The site on this target, a DUF6950 domain-containing protein from Hyphomicrobiales, poses a mixed chemical problem. Its strands offer backbone groups and greasy side chains, with a polar, charged loop and a helix close by. A binder has to cover the nonpolar parts while compensating any polar group it takes away from water. All structures here are modeled, and every verdict on binding is a prediction drawn from them.

Target sequence: MTIEEFMTAEAAKPFRWGKTDCASTADRWVRIVTGFSPMSVFGRQHQTEEEARQWLREPGSIAVAVNRVMRASGFRKTKEPASGDVGLIIHDGKLCMAIHTGSIWFSRDENGLIGAPLNSVWKAWRIECL

Starting binder, a 126-residue nanobody: QVQLQESGGGLVQAGGSLTLSCAVSGLTSGISAMGWFRQAPGKEREFVAAIMWRVGFAYYTDSVKGRFTISRDNAKNTVFLQMNSLKPEDTAVYYCAAIEGSFYTLSPKPEIYDYWGQGTQVTVSS

Residues are numbered sequentially along each chain, without an antibody numbering scheme. At the start, the binder's CDR3 follows the target strand from Leu113 to Ala116 and reaches the loop at Glu110 and Asn111. Its CDR2 mainly meets the target helix around Thr8 and Ala11. Each round makes swaps in the running best, initially this design.

Is the F103Y/S107R variant predicted to be the better binder? No, predicted worse, so the starting design stays. The binder's Phe103 rests against target His91, Ala116, Pro117 and Ser120, while its Ser107 hydrogen-bonds to the backbone of target Asn111. The variant cannot be placed reliably, so its contacts are unknown. An added hydroxyl may suit that largely nonpolar patch poorly, or arginine may be too long to replace serine.

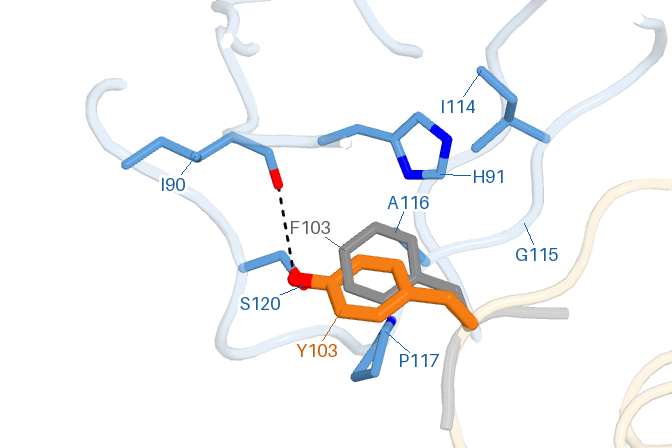
F103Y near target His91, Ala116 and Pro117, with the old side chain gray, the new one orange and target residues blue. The close-ups each come from a single predicted structure, whose polar contacts are dashed; a bond that most other predictions lack is treated as absent in the text.

Hypothetically, would I31Y/T105I make binding worse or better? Far better, by prediction, and this becomes the running best. The binder's Thr105 only grazes target Leu113 and Gly115. Ile105 lies against Leu113, Ile114 and Gly115 and makes a backbone hydrogen bond with Leu113. Isoleucine keeps threonine's strand-friendly branching but trades the hydroxyl for more hydrocarbon, which plausibly suits these neighbors. Binder position 31, in CDR1, makes no lasting contact before or after, so 105 is the likelier source of the gain, though the swaps are not separated.

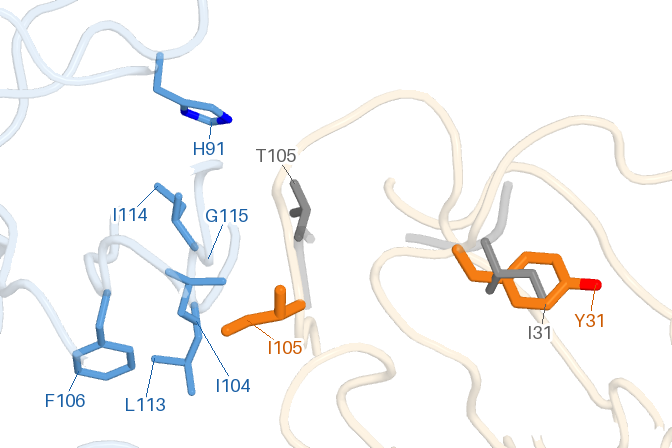
T105I and I31Y, shown with target Phe106, Leu113, Ile114 and Gly115.

Does F103Y/I112S leave predicted binding better or worse than the running best? Far worse, and neither swap is kept. The binder's Phe103 now combines contacts at target His91, Ala116 and Pro117 with a backbone hydrogen bond to Gly115, and its Ile112 leans on target Asn111. No dependable model of the variant emerges. Tyrosine at 103 is again part of a loss, but shrinking Ile112 to serine could also remove useful cover from the target loop.

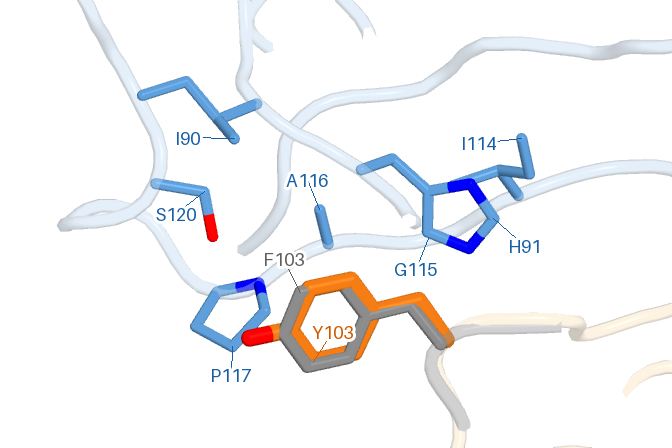
F103Y beside target His91, Gly115, Ala116 and Pro117.

Is Y104R/K109R expected to be affinity-enhancing, affinity-reducing or neutral? Strongly affinity-reducing, so the running best stands. The binder's Tyr104 nestles among target His91, Asp109, Asn111, Gly112 and Ile114, hydrogen-bonding to Asp109 and Asn111. Its Lys109 bonds to target Asn111 and the backbone of Glu110. Arginines might seem natural beside acidic residues, yet the variant has no trustworthy placement. The shapes of tyrosine and lysine may matter more here than positive charge.

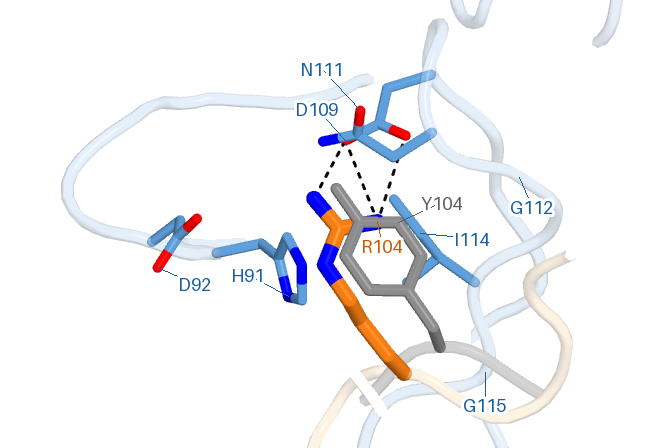
Y104R among target His91, Asp109, Asn111 and Ile114.

Where does I105T/K109R land relative to the running best? Far below it in predicted binding, and it is dropped. Threonine removes hydrocarbon from the binder position facing target Leu113 and Ile114, while arginine replaces the compact amine that bonds to target Glu110 and Asn111 with a broad, flat group. Either could disturb CDR3, and the model is too uncertain to show which contacts survive.

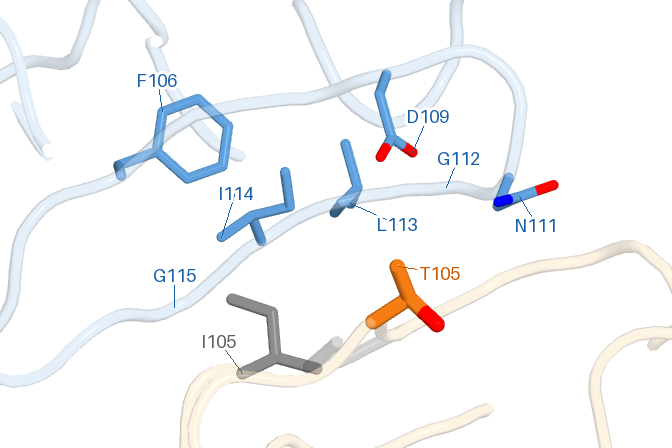
I105T beside target Leu113, Ile114 and Gly115.

Is S107E/K109I predicted to improve on the running best? No, predicted far worse, and both swaps are discarded. The binder's Ser107 and Lys109 donate hydrogen bonds to the target's Glu110–Asn111 loop. Glutamate and isoleucine side chains would not ordinarily do so, and glutamate brings negative charge toward an acidic region. That is a chemical inference, since the variant's position on the target is unresolved.

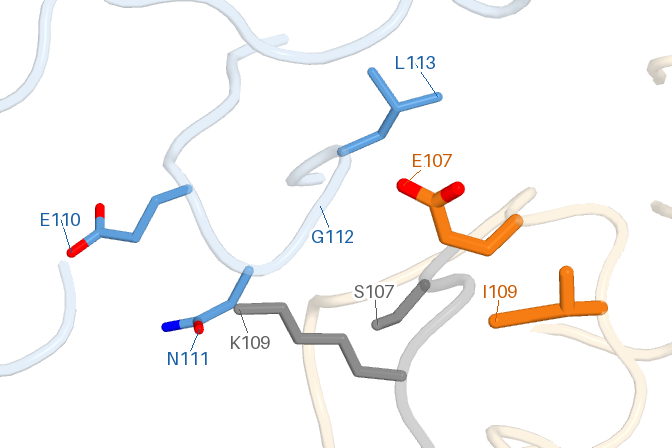
S107E and K109I near target Glu110 and Asn111.

Would F57D/Y104F hypothetically weaken or strengthen binding? The prediction is much weaker, leaving the running best unchanged. The binder's Phe57 covers Glu4, Met7 and Thr8 on the target helix, where aspartate would offer little nonpolar surface and might repel Glu4. Phenylalanine at binder position 104 keeps the ring but lacks the hydroxyl for bonding to target Asp109 and Asn111. With no credible model of the complex, the blame cannot be divided.

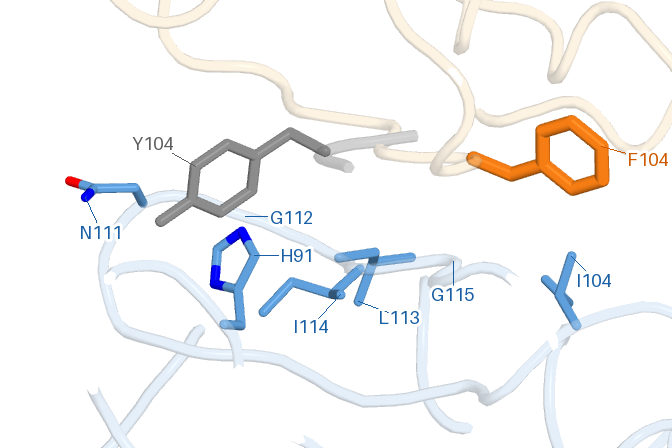
Y104F, laid onto the earlier design's pose, with target His91, Asn111 and Ile114.

Does F57I/L106V leave the binder with better or worse predicted binding? Worse, so it is set aside. The binder's Ile57 still touches target Met7 and Thr8 but loses phenylalanine's reach to Glu4. Its Val106 preserves leucine's contact and backbone hydrogen bond with target Leu113. These conservative swaps leave the contacts largely intact, and the cost may come from smaller side chains covering less surface.

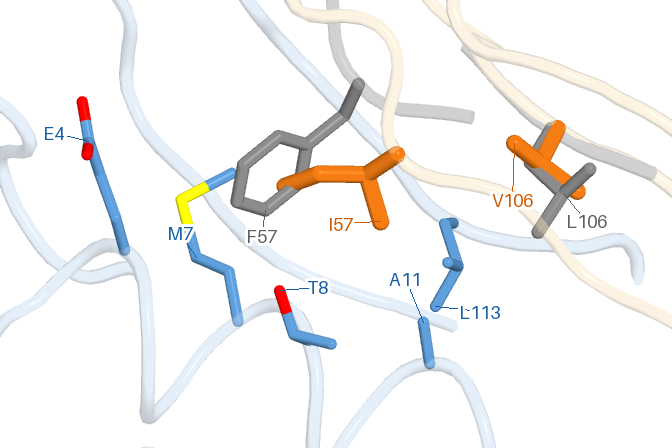
F57I and L106V with target Glu4, Met7, Thr8 and Leu113.

How would Y59H/L106P be classed: affinity-enhancing, affinity-reducing or neutral? Sharply affinity-reducing in the prediction, and it is not carried forward. The binder's Tyr59 sits against target Ala11, and its Leu106 pairs backbones with target Leu113. Proline lacks a backbone NH and fits poorly into strands, making it the natural suspect. However, the variant finds no convincing fit, and the smaller histidine could contribute too.

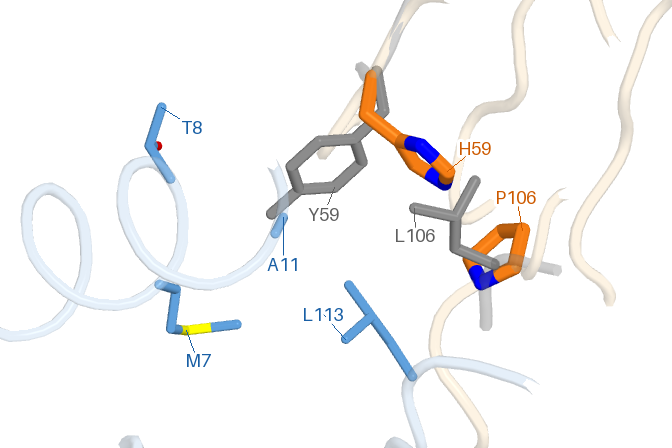
Y59H and L106P, laid onto the earlier design's pose, near target Ala11 and Leu113.

Where does G30S/I105T fall against the running best? Below it in predicted binding, so Gly30 and Ile105 remain. Binder position 30 has no stable target contact either way. Thr105 merely brushes target Leu113 and Ile114, and the backbone hydrogen bond made by Ile105 disappears. Elsewhere, the binder's Tyr31 gains contact with target Pro117, and its Phe57 exchanges target Glu4 for Ala11. The loosening at 105 supports the inference that isoleucine helps seat CDR3 on the strand.

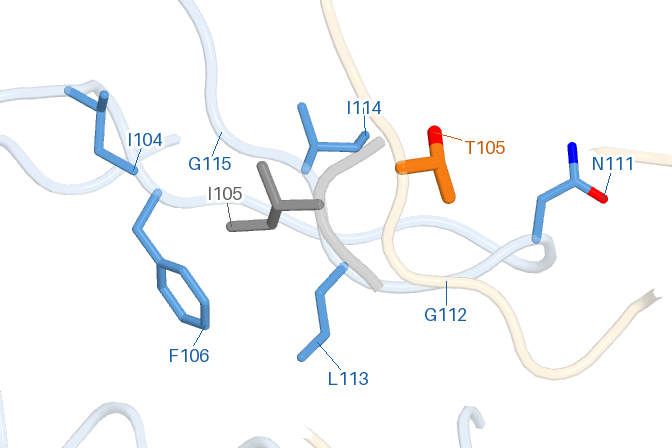
I105T with target Phe106, Leu113, Ile114 and Gly115.

Is Y59R/F103L predicted to be the better binder? Yes, predicted better, and it becomes the running best. The binder's Arg59 gives up tyrosine's contact with target Ala11 and hydrogen-bonds to the backbone of target Lys13. Its Leu103 keeps phenylalanine's contacts with target His91, Ala116 and Pro117, along with the backbone bond to Gly115, so this patch apparently does not need a ring. Binder Phe57 loses touch with target Glu4. The gain could come from arginine's new bond, leucine's fit or both.

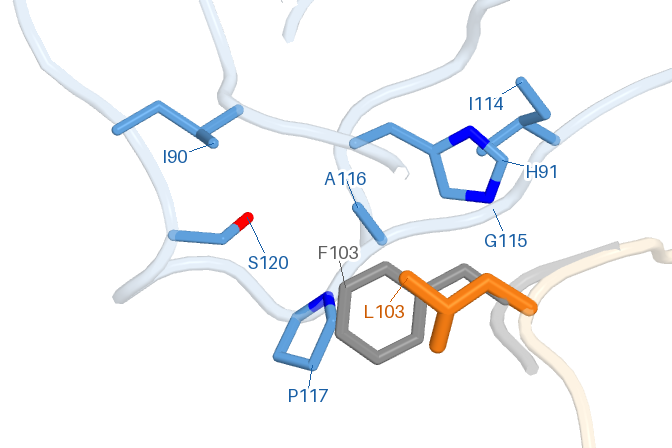
F103L against target His91, Gly115, Ala116 and Pro117.

Hypothetically, would L103F/I105R make binding worse or better? Far worse, as modeled, and the running best holds. The binder's Ile105 lies against target Phe106, Leu113, Ile114 and Gly115. Arg105 abandons these and the backbone bond to Leu113, instead hydrogen-bonding to target His91 and forming salt bridges with Asp92 and Asp109.

The binder shifts. Its Phe103 retains the patch around target Pro117 but lacks the backbone bond to Gly115, which passes to binder Tyr104, and that tyrosine loses target His91 and Asp109. Binder Val55 picks up target Ile104. Since Phe103 served in earlier running bests, arginine is the likelier cause, its salt bridges apparently failing to repay the disrupted fit.

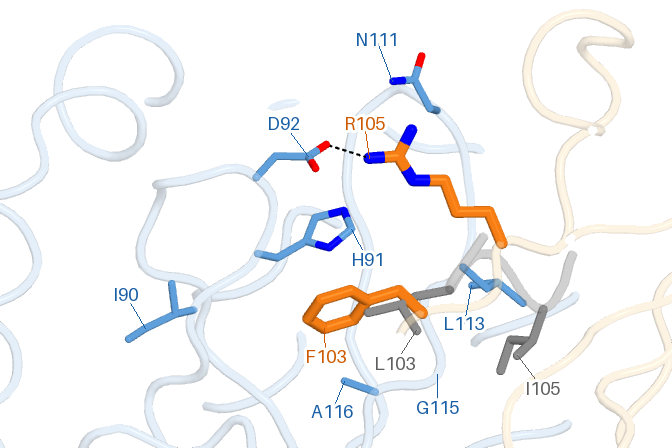
L103F and I105R with target His91, Asp92, Leu113 and Gly115.

Does I105R/I112V leave expected binding better or worse than the running best? Far worse, so nothing changes. Leu103 is retained this time, and valine only trims the binder side chain touching target Asn111. The variant cannot be positioned with confidence, but the loss fits the idea that a long, charged residue at binder position 105 is a poor substitute for isoleucine.

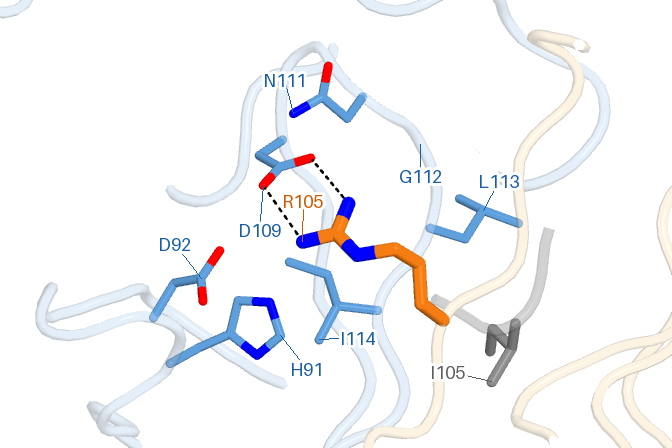
I105R near target His91, Asp92, Asp109 and Leu113.

Should F57N/P108Y be classed as enhancing, reducing or neutral for predicted affinity? Greatly reducing, and both swaps are rejected. The binder's Phe57 now rests on target Thr8, and asparagine would make that contact smaller and more polar. Its Pro108 hardly reaches target Asn111, but may hold the CDR3 bend between Ser107 and Lys109. The modeled arrangement is too doubtful to confirm either explanation.

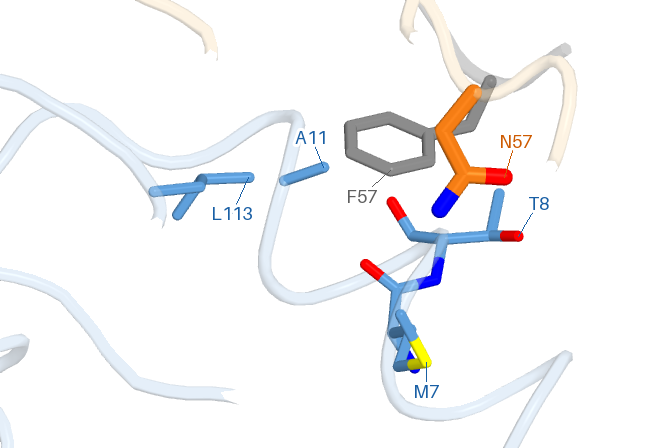
F57N, laid onto the earlier design's pose, beside target Met7, Thr8 and Ala11.

Where does A58T/I105R land relative to the running best? Far below it in predicted binding, and it is not kept. The binder's Ala58 has no persistent target contact, whereas its Ile105 lies at the heart of the interface. The variant yields no reliable complex. Arginine at 105 accompanies a large loss with each different partner swap, which points to it as the common cause.

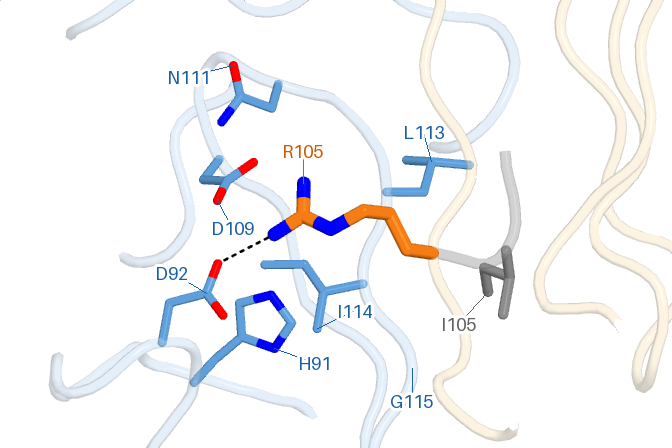
I105R with target Asp109, Leu113, Ile114 and Gly115.

The overall best carries I31Y/Y59R/F103L/T105I. It is predicted to bind far better than the start, with moderate confidence in its modeled interface.

Its sequence: QVQLQESGGGLVQAGGSLTLSCAVSGLTSGYSAMGWFRQAPGKEREFVAAIMWRVGFARYTDSVKGRFTISRDNAKNTVFLQMNSLKPEDTAVYYCAAIEGSLYILSPKPEIYDYWGQGTQVTVSS

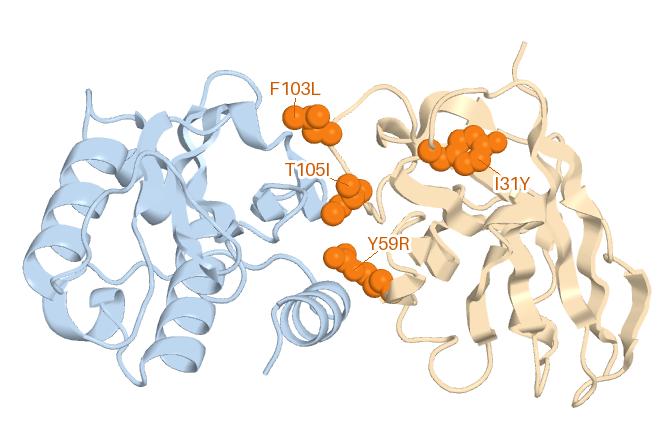
The whole final complex, with the target pale blue, the binder pale orange and side chains that differ from the start as orange spheres.

For this target, the predictions favor a CDR3 that pairs backbones with target Leu113 and Gly115. Along that stretch, they favor binder Leu103 against target His91, Ala116 and Pro117, binder Tyr104 bonding to target Asp109 and Asn111, and nonpolar Ile105 and Leu106 along the strand. At the target's Glu110–Asn111 loop, they favor keeping the binder's hydrogen-bond donors Ser107 and Lys109, along with Pro108 and nonpolar Ile112. In CDR2, they favor aromatic Phe57 on target Thr8 and Arg59 reaching the backbone of target Lys13.

The clearest things to avoid in the binder are arginine or threonine at 105. The predictions also lean against tyrosine at 103, proline at 106, small polar residues at 57 and replacing Tyr104, Ser107 or Lys109, though these were only tried in pairs. Overall, they favor a close nonpolar fit with intact backbone pairing over added salt bridges.